# Side-chain replacements in a nanobody directed at TsgA13

The target was TsgA13, a putative ABC transporter glucose-binding protein from *Haloferax volcanii*.

Target sequence: TGGDTGDTDDTEASETTASEGTTSGTTTGDVETTDGGGPSEGETVNAAWVYISEIGDLGWSWAHDQARQAVDEQYDWLETEYTEAVAPSDSERVFEQYAQGDVDVIFGTTFGYQDPMYAVAEDYPDTVFEHATGYRTRENMGRYMGRIYEPRYLAGQATGMVTENNTIGYVAAFPIPEVVRSINAMALGARSVNPEATFKVRWVNAWFDPPTAREAANALIDEGCDVIAQEQDSPAAVRAASDAGVWTSGYNAPMGQFGGENYLISPIWDWTEFYGPTLESLHEGSWEADAFWGGMETGVPMLDEWGPNVSQEVKDQVAATEEQILNDELDVWAGSAFEGESDEFLFQEMSSFVEGVEGEVPS

Starting nanobody, numbered sequentially along the chain: EVQLVESGGGLVQPGGSLRLSCAASGFTFRSYHMYWVRQAPGKGLEWVSEISTGGSLTKYPDSVKGRFTISRDNAKNTLYLQMNSLRPEDTAVYYCARGSTYLKWGSGTFDYRGQGTLVTVSS

Computed backbone of the complex, before any changes:
């Protein structure tokens, strides 16, 4: 079956990219006041998740599925199911199958699901749809994403403080606004505490390709990078850095076990903080389509545990900056070329590097 | 050097209310599920409440459900327990405890706890 192929659909990065473009608000400027579909107040909620990759990838799909498991455990009135490794080209059929059945809400977890879900939502107005990373909505279709660039900035500070060579490697997926935004935020963070820090980027051109990600990490290390960060749906780059005795920061999932003695910290997701309230609103009959764009204040984008050898000085610096972010006292983009840009621009159009990142974004 | 410091305990009449606080330091507070646990005289530890990292999920045993409310303020690194409609059997030392992993909701396990604050419910 499709779920057995493991890592094939992780390579469709274009579905999670420039089209993640809207950051907040509604498609019309107002949240629709009419409830979408969904169950009657107080009834069992049947919820389905559709994942681009296998839930064991220790990446994007894994993070969403951890949250599904948490809400499944929490709520007596909730029944959950999922379908993994669904290519965007197959997703319309999967959404229709769920909408035709007893499913009350369908969560589509990758950008490439946007147009298929948007089409199905029109045909099934009594079913609720929630789309991660996209920008389209309907009365029965909301969207959600987190401002991961906030913890990226914080992890960046850690990289800037620990580097001795002032050269940090970033194993990147695709040259798209989502990834460029993460690279830039990390570089701004590092340079906020170490103006001499520079970043070298290598593009895997896949979300999931462990051999290529490992090779990219090793190449960056050979080029003099003494810290490796990454944006991949696997721990391969973190493992490569650990094997080489180089500091490392991961992504998506807690990766301390893979980074060992050289682990810094990773930007990760806790989708429980979105799914919990959303499912409660469905159970209570109050759900409305919305455009969730949550920062660290929501708990959705966050940091995991520090590695064992990270100094108290680094922890204190990051904690102080984090407090500023949580209190709306720090704009990640302040002082950069992107200061004052709209959320729409940051989400859809960022295509160039900030100062300190070597080279140009490939076109 | 994880530190959890409870406060707010005291003597209260049956039917009364108390609000406990727990100041956390030495770790990234918002990244952990947190617990209140208690130990009544002559008894073992009993979990009283669990709260997720952002506070979206809360869980209570039947013995306190509807009477106790757990909450957290991640900006202040503080955990709270609002205890209403207190009964003599709620008399215990109350401890703030850190969950062992942030993504294992409902596991019932924790790795650190504070020194506790005494709550006595007596007429």
């Amino acid at each position: 079956t499709g779920g057995d192929t493991g890592d094939t659909d992780d390579t469709e990065a274009s579905e999670t990219t420039a089209s993640e473009g809207t950051t907040s608000g509604t498609t019309t400027g107002d949240v629709e006041t009419t409830d979408g579909g969904g169950p009657s107040e107080g009834e069992t909620v049947n919820a389905a998740w559709v994942y681009i990759s296998e839930i064991g990838d220790l990446g994007w799909s894994w993070a969403h599925d951890q949250a599904r498991q948490a809400v499944d455990e929490q709520y007596d009135w909730l029944e959950t199911e999922y379908t993994e490794a669904v290519a965007p080209s197959d997703s319309e059929r999967v959404f229709e199958q769920y909408a035709q059945g007893d499913v009350d809400v369908i969560f589509g977890t990758t950008f490439g699901y946007q147009d298929p879900m948007y089409a199905v939502a029109e045909d099934y107005p009594d079913t609720v749809f929630e789309h991660a990373t996209g920008y389209r909505t309907r009365e029965n279709m909301g969207r959600y994403m987190g401002r991961i660039y906030e913890p990226r900035y914080l992890a960046g500070q850690a990289t800037g403080m620990v580097t001795e060579n002032n050269t940090i490697g970033y194993v990147a997926a695709f040259p798209i606004p989502e990834v460029v935004r993460s690279i830039n935020a990390m570089a701004l963070g590092a340079r906020s505490v170490n103006p001499e820090a520079t970043f070298k980027v290598r593009w895997v051109n896949a979300w999931f390709d462990p051999p290529t990600a490992r090779e990219a990490a090793n190449a960056l290390i050979d080029e003099g990078c003494d810290v490796i960060a990454q944006e991949q749906d696997s721990p391969a780059a973190v493992r490569a850095a650990s094997d080489a005795g180089v500091w490392t920061s991961g992504y998506n999932a807690p990766m301390g076990q893979f980074g060992g003695e050289n682990y810094l910290i990773s930007p990760i997701w806790d989708w429980t903080e979105f799914y919990g309230p959303t499912l409660e609103s469905l159970h209570e009959g109050s759900w409305e389509a919305d455009a969730f764009w949550g920062g660290m204040e929501t708990g959705v984008p966050m940091l995991d545990e520090w590695g064992p050898n990270v100094s108290q000085e680094v922890k204190d610096q990051v904690a102080a900056t984090e407090e500023q972010i949580l209190n709306d006292e720090l704009d990640v983009w302040a002082g950069s070329a992107f200061e004052g840009e709209s959320d729409e621009f940051l989400f859809q159009e960022m295509s160039s590097f900030v100062e300190g990142v070597e080279g140009e974004v490939p076109s | 050097e994880v530190q959890l410091v409870e406060s707010g305990g005291g003597l209260v009449q049956p039917g009364g209310s108390l609000r406990l606080s727990c100041a956390a330091s030495g770790f990234t507070f918002r990244s952990y599920h947190m617990y209140w646990v208690r130990q009544a005289p002559g008894k073992g530890l009993e979990w009283v409440s669990e709260i997720s990292t952002g506070g979206s999920l809360t869980k209570y045993p039947d013995s306190v459900k509807g009477r106790f409310t757990i909450s957290r303020d991640n900006a202040k690194n503080t955990l709270y327990l609002q205890m209403n409609s207190l009964r003599p059997e709620d008399t215990a030392v109350y401890y703030c405890a850190r969950g062992s992993t942030y993504l294992k909701w409902g596991s019932g396990t924790f790795d650190y706890r504070g020194q506790g604050t005494l709550v006595t419910v007596s007429s």

Nothing described here was measured; every structure and every outcome is a computed prediction.

## 1. Tyr102Arg + Leu103Tyr + Lys104Gln

Tyr102Arg + Leu103Tyr + Lys104Gln, all in CDR3, was evaluated for its effect on binding, and the prediction was strongly unfavorable. In the starting nanobody, Tyr102 lay against target Pro254, Ile268, Asp270 and Met302, Leu103 rested on target Trp62 and Gln66, and Lys104 had no stable partner. The new design could not be placed reliably on the target. Exchanging an aromatic ring for a charge on a largely nonpolar patch may have contributed, but no replacement was isolated. The starting design remained the current lead.

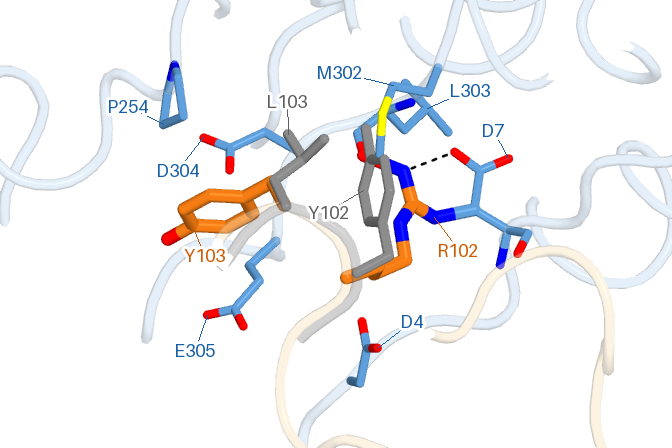
Tyr102Arg and Leu103Tyr near target Pro254, Met302 and Glu305, with the old binder overlaid on the new pose, old side chains in gray, new ones in orange and target residues in blue. Only one of the repeated predictions is pictured each time, with dashes for its possible hydrogen bonds; the text counts only contacts that most of the models share.

## 2. Tyr102Trp

Introducing Tyr102Trp left predicted affinity essentially unchanged. The larger ring kept target Pro254, Ile268 and Met302, gave up Asp270, and reached Leu303, Asp304 and Glu305, hydrogen-bonding to the last. Elsewhere, binder Leu57 lost target Ala70 and binder Trp105 lost target Glu73, so gains and losses may have cancelled. The replacement was not kept.

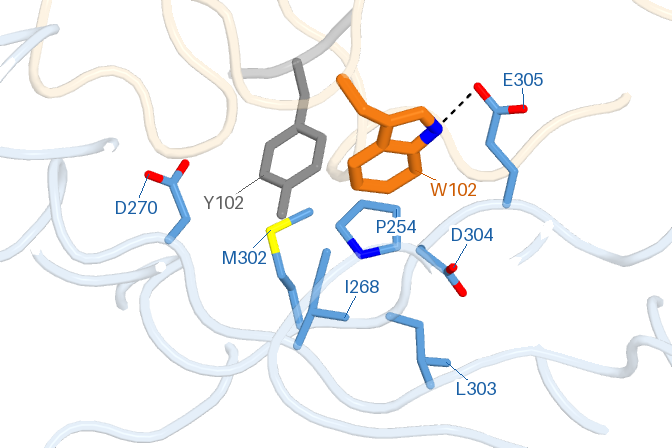
Tyr102Trp among target Pro254, Ile268, Met302 and Glu305.

## 3. Pro61Ala

The binder bearing Pro61Ala was predicted to hold the target about as well as the current lead. Neither residue at this framework position engaged the target. Binder Arg30 gained packing on target Met296, Met302 and Leu303, while the salt bridge from binder Lys59 to target Glu73 disappeared. The current lead stood.

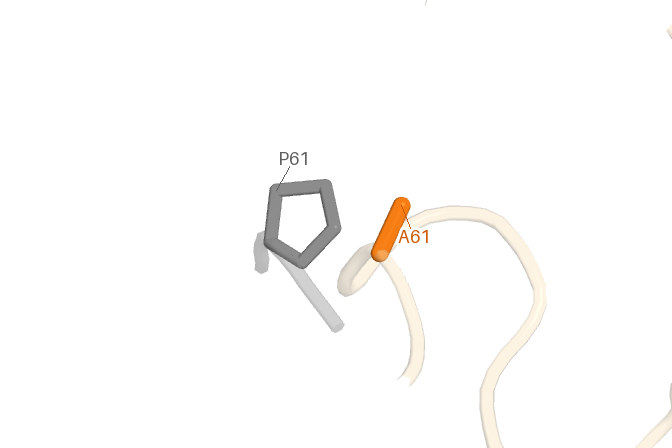
Pro61Ala, with no target residue close enough to draw.

## 4. His33Arg

His33Arg, in CDR1, was assessed next, and the computed effect was neutral. Arginine, although longer than histidine, found no lasting partner either. The binder shifted, bringing its Leu57 onto target Val71 but breaking the hydrogen bonds between its Thr53 and target Glu273. The design was set aside.

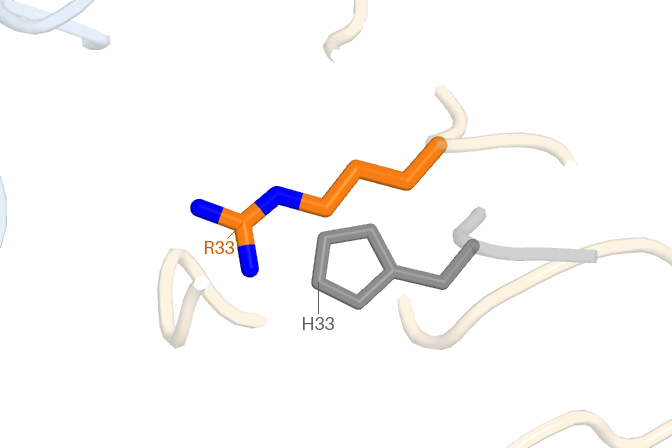
His33Arg, with no target residue within drawing range.

## 5. His33Lys + Leu103Tyr + Lys104Gln

Introducing His33Lys + Leu103Tyr + Lys104Gln greatly decreased predicted affinity. Of the original residues, only Leu103 had engaged the target, at Trp62 and Gln66, and the model gave no dependable arrangement from which to read new contacts. Leu103Tyr + Lys104Gln was shared with design 1, suggesting that the pair was poorly tolerated in the starting background without implicating either member alone. The current lead was unchanged.

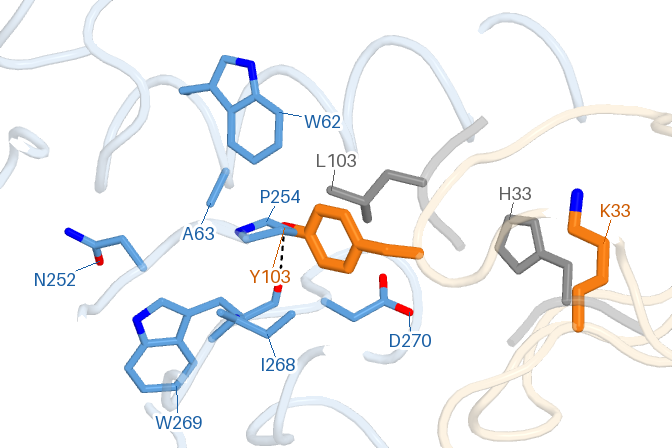
Leu103Tyr and His33Lys, shown with target Trp62, Pro254, Ile268 and Asp270.

## 6. Thr28Ile + Pro61Ala + Leu103Tyr

The binder bearing Thr28Ile + Pro61Ala + Leu103Tyr was predicted to bind better than the current lead. In CDR1, Thr28 had only grazed target Trp306. In the shifted pose, Ile28 packed against both Trp306 and Glu305, and its backbone hydrogen-bonded to that glutamate. Tyr103 retained target Trp62 and exchanged Gln66 for Pro254.

A larger aliphatic group and an aromatic ring are both plausible partners for a tryptophan, so either could have helped. Ala61 made no contact and had been neutral alone. All three replacements were carried forward in the new lead.

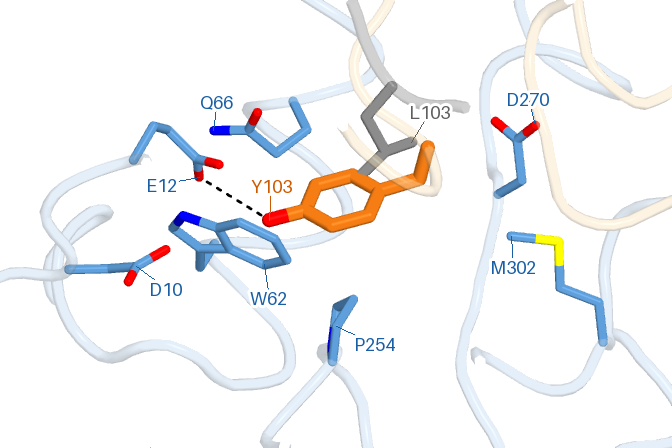
Leu103Tyr with target Trp62, Gln66 and Pro254.

## 7. Arg98Lys + Tyr102Trp + Lys104Leu

For Arg98Lys + Tyr102Trp + Lys104Leu, the predicted effect on binding was strongly unfavorable. Lys98 lost the arginine's faint contact with target Glu305, and position 104 went from brushing target Gln69 to brushing Gln66. Tyr102 had lain on target Pro254, Asp304 and Glu305, whereas Trp102 covered Trp62, Pro254, Ile268, Trp269 and Asp270. As the binder moved, its Ile28 lost both packing and hydrogen bonding to target Glu305. Loosening of this CDR1 anchor may explain the decline, and the design was discarded.

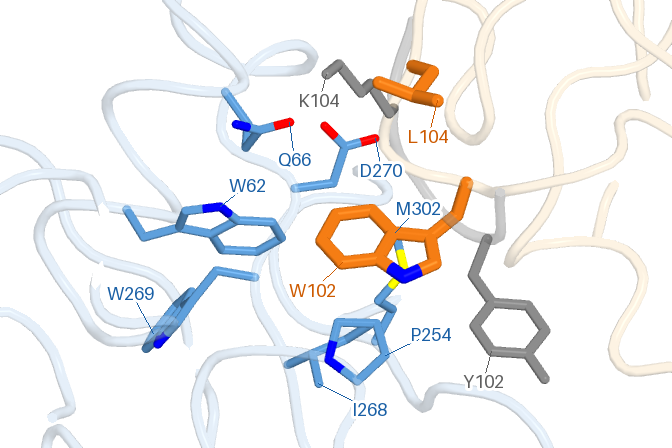
Tyr102Trp and Lys104Leu with target Trp62, Gln66, Pro254 and Trp269.

## 8. Tyr102Trp + Tyr112Ser

Introducing Tyr102Trp + Tyr112Ser probably decreased predicted affinity. Trp102 stayed on target Pro254 but traded Asp304 and Glu305 for Ile268 and Met302, and the backbone bond from binder Ile28 to target Glu305 was again lost. Position 112 lay off the interface before and after, so any effect of removing its ring was presumably indirect. Neither replacement was adopted.

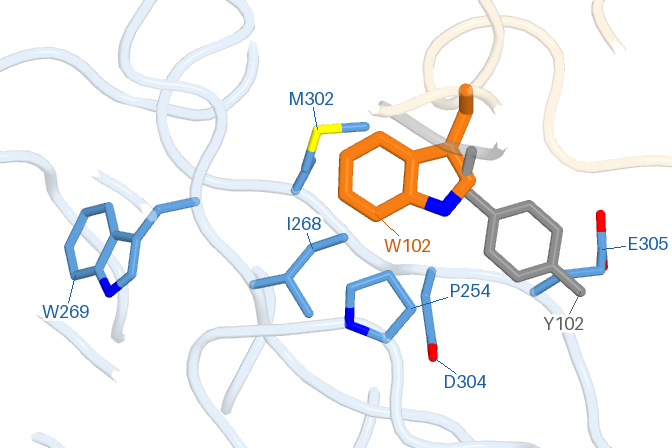
Tyr102Trp beside target Pro254, Ile268 and Met302.

## 9. Lys65Glu + Tyr102Trp

The binder bearing Lys65Glu + Tyr102Trp was expected to bind about as well as the current lead. Framework position 65 had no steady partner with either charge. Trp102 packed against target Pro254, Ile268, Met302 and Asp304, while both it and binder Tyr32 lacked the earlier packing on target Glu305. Unlike in designs 7 and 8, the backbone bond of binder Ile28 survived, which may have limited the cost. The current lead was retained.

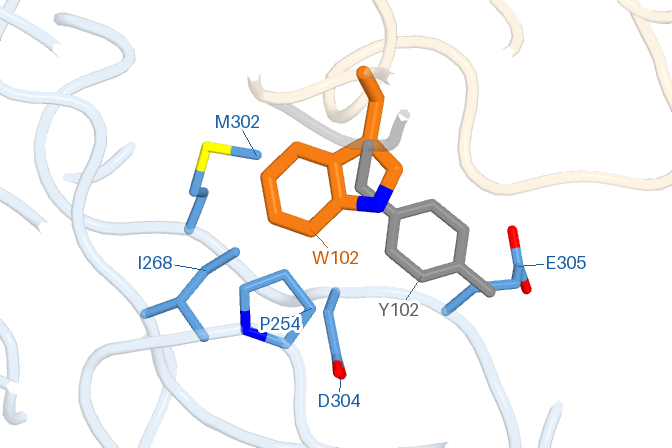
Tyr102Trp with target Pro254, Ile268, Met302, Asp304 and Glu305.

## 10. His33Arg + Tyr102Trp + Lys104Asn

His33Arg + Tyr102Trp + Lys104Asn was evaluated, and the prediction was favorable. The ring at 102 left target Asp304 and Glu305 to lie across Trp62, Pro254, Ile268 and Asp270, a surface whose nonpolar parts should suit an indole. Binder Tyr103 relinquished target Pro254, and binder Trp105 recovered target Glu73. Arg33 made no stable contact, and Asn104 only skimmed target Gln66, as the lysine had Gln69.

Trp102 thus sat much as in design 7, but the Ile28 anchor was preserved. His33Arg and Tyr102Trp had each been neutral in the starting nanobody, so the gain could reflect Asn104 or the combination. This design became the current lead.

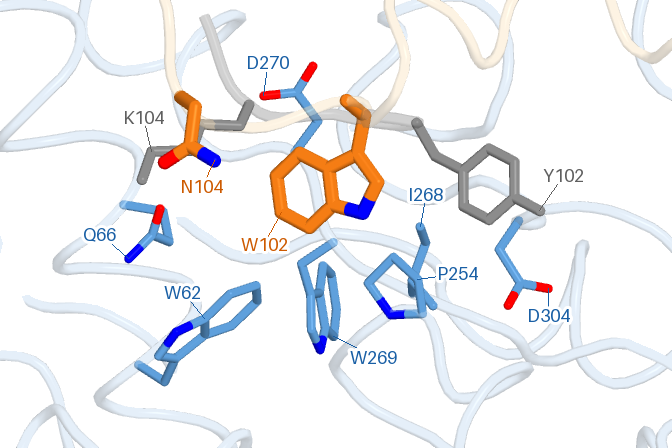
Tyr102Trp and Lys104Asn with target Trp62, Gln66, Pro254, Ile268 and Asp270.

## 11. Lys65Glu

Introducing Lys65Glu alone left modelled affinity about the same. The framework residue again stayed clear of the target. Binder Trp102 exchanged target Pro254 and Ile268 for Gln66, Trp269 and Met302, suggesting that the ring had several comparable resting places. The replacement was not retained.

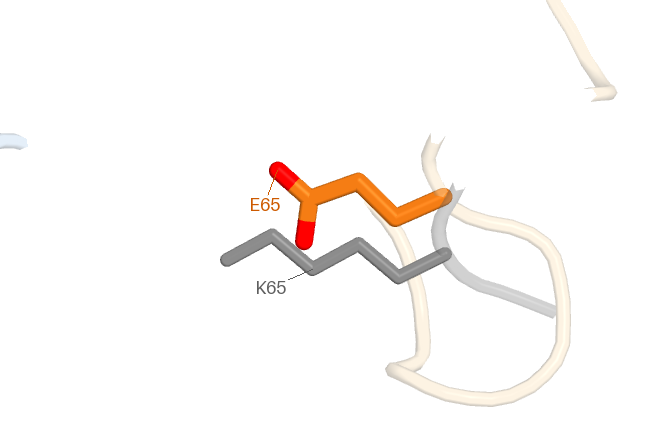
Lys65Glu, with no target residue near enough to show.

## 12. Tyr32His + Ser52His

The binder bearing Tyr32His + Ser52His was predicted to bind less well than the current lead. His32 reproduced the tyrosine's hydrogen bond and packing with target Glu305. In CDR2, Ser52 had hydrogen-bonded to target Glu273, whereas His52 bonded to and packed against Asp270 and Thr272. Binder Thr53 also lost a hydrogen bond to target Glu273, and binder Ser56 came off target Pro277. The bulkier histidine may have disturbed the small polar residues surrounding that glutamate, although a cost from His32 could not be excluded. Both replacements were dropped.

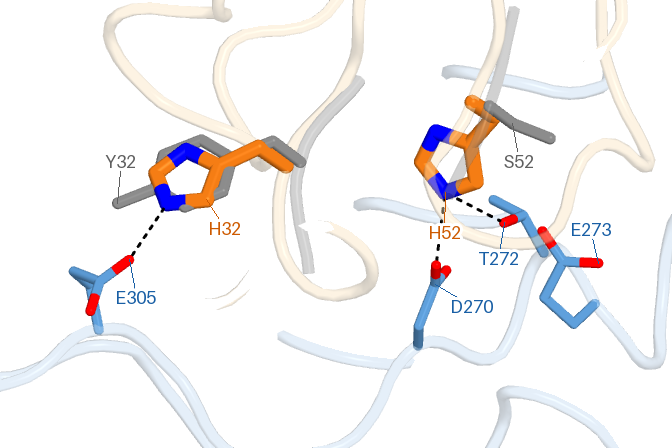
Ser52His and Tyr32His with target Asp270, Thr272, Glu273 and Glu305.

## 13. Ser100Lys + Asn104Gln

The computed verdict on Ser100Lys + Asn104Gln was neutral. Neither serine nor lysine at CDR3 position 100 held the target, and Gln104 touched target Gln66 as lightly as asparagine had. Binder Trp102 gained target Gln66 but lost Trp62 and Ile268. Gln104 beside Tyr103 was tolerated here, so the large declines in designs 1 and 5 apparently depended on context. The current lead stayed in place.

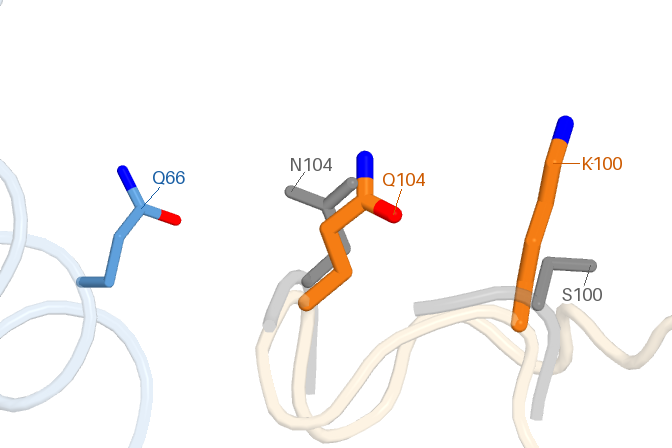
Asn104Gln and Ser100Lys, shown with target Gln66.

## 14. Ser100Lys

Introducing Ser100Lys alone slightly increased predicted affinity. Like the serine, Lys100 had no persistent partner, while binder Trp102 gained target Gln66 and Met302 and lost Ile268. These contacts did not clearly explain the gain, though a positive charge might be mildly attracted to so acidic a target. Comparison with design 13 hinted that Gln104 had offset a small benefit. Lys100 was carried forward.

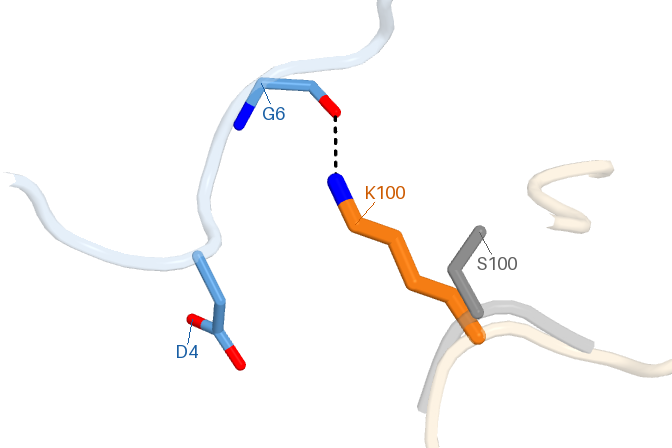
Ser100Lys with target Asp4 and Gly6, the old binder overlaid on the new pose.

## 15. Thr109Asp

The binder bearing Thr109Asp was predicted to hold the target better than the current lead. Neither residue at this CDR3 position made a steady contact, and none was gained or lost elsewhere, so the interface offered no explanation. An effect on the loop's own conformation was conceivable but untested. Asp109 joined the current lead.

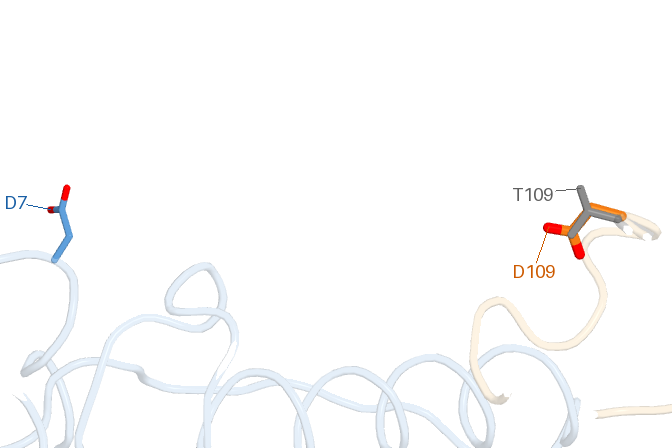
Thr109Asp, shown with target Asp7.

## 16. Lys65Glu + Arg98Lys + Asn104Gln

Lys65Glu + Arg98Lys + Asn104Gln was assessed, and the prediction was slightly unfavorable. Positions 65 and 98 had no stable target contact before or after, and Gln104 lost the asparagine's marginal contact with target Gln66. Because Lys65Glu had been neutral alone, the two conservative CDR3 replacements were the likelier causes, but the contacts did not settle the matter. None was kept.

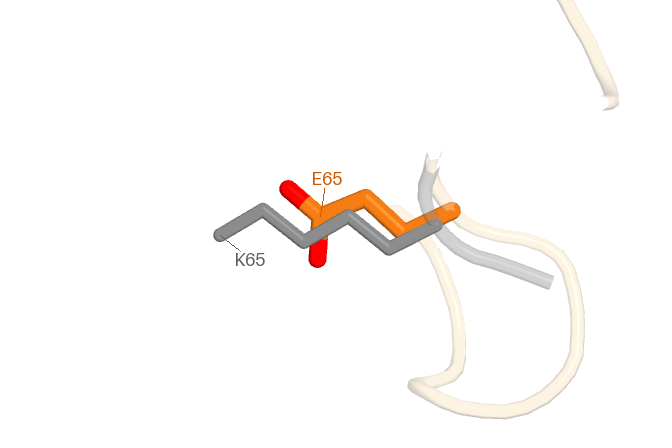
Lys65Glu, with no target residue in drawing range.

## 17. Ser56Phe

Introducing Ser56Phe into CDR2 greatly decreased predicted affinity. Ser56 had hydrogen-bonded to the backbone of target Thr272, bonded to Glu273 through both side chain and backbone, and packed against Glu273 and Pro277. Phe56 instead lay on target Gly276, Pro277 and Glu280, with its backbone bonded to Gln74 and Tyr75. The binder was displaced, and its Ile28 left target Glu305 and Trp306 for Leu326 and Asn327. A large ring without a hydroxyl apparently could not fill the serine's close polar role, and the disturbance reached CDR1. The replacement was rejected.

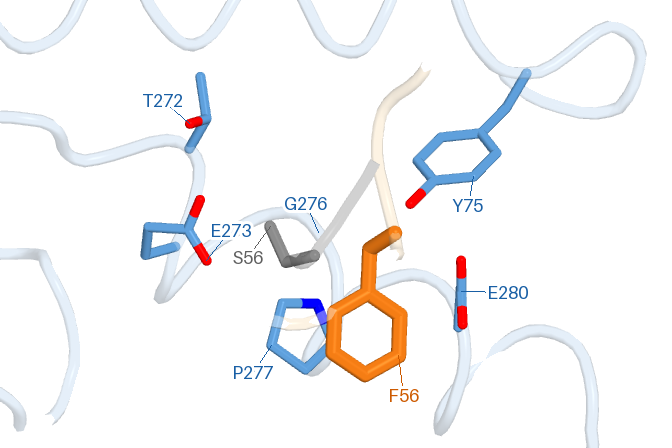
Ser56Phe with target Tyr75, Thr272, Glu273, Gly276, Pro277 and Glu280.

## The final design and what the predictions favor

Design 15 was the best overall, with a confidently modelled interface and far better predicted binding than the starting nanobody. It carried Thr28Ile + His33Arg + Pro61Ala + Ser100Lys + Tyr102Trp + Leu103Tyr + Lys104Asn + Thr109Asp.

Final sequence: EVQLVESGGGLVQPGGSLRLSCAASGFIFRSYRMYWVRQAPGKGLEWVSEISTGGSLTKYADSVKGRFTISRDNAKNTLYLQMNSLRPEDTAVYYCARGKTWYNWGSGDFDYRGQGTLVTVSS

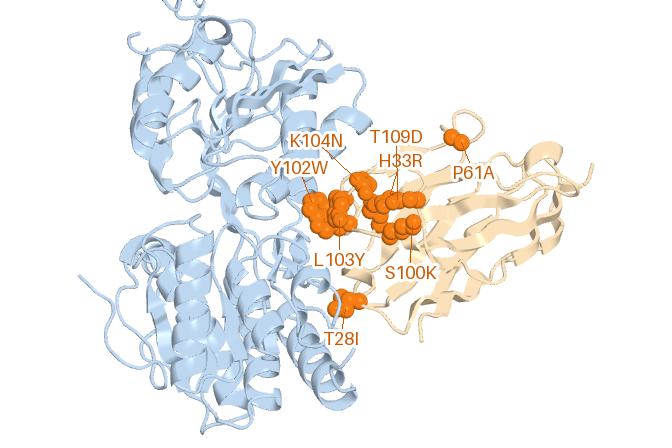
The final complex, with the target in pale blue, the binder in pale orange and the side chains that differ from the start as orange spheres.

In CDR1, the predictions favored a design with hydrophobic Ile28 against target Glu305 and Trp306, although this replacement was never tried alone. Beside it, binder Tyr32 hydrogen-bonded to target Glu305, binder Ser31 bonded to the backbone of target Leu303, and binder Arg30 formed a salt bridge with target Glu322.

In CDR2, they favored keeping small hydrogen-bonding residues, with binder Ser52, Thr53, Gly54 and Ser56 converging on target Glu273. Binder Leu57, Thr58 and Lys59 added nonpolar packing, a backbone hydrogen bond and a salt bridge around target Glu73 and Gln74.

In CDR3, they favored aromatic residues. Binder Trp102 and Tyr103 shared target Trp62 and Gln66, the former also reaching Asp270 and Met302, while binder Trp105 covered target Ala70, Glu73 and Gln74. Tryptophan at 102 accompanied a gain only in combination. Binder Asp109 and, slightly, Lys100 improved predicted binding without steady contacts, whereas the framework replacements at 61 and 65 were neutral alone.

The predictions argued against bulk at binder position 56 and probably 52, and against changes that pulled Ile28 away from target Glu305. Arg102 and Lys98 appeared only in unfavorable combinations, which made them suspect without establishing their individual effects.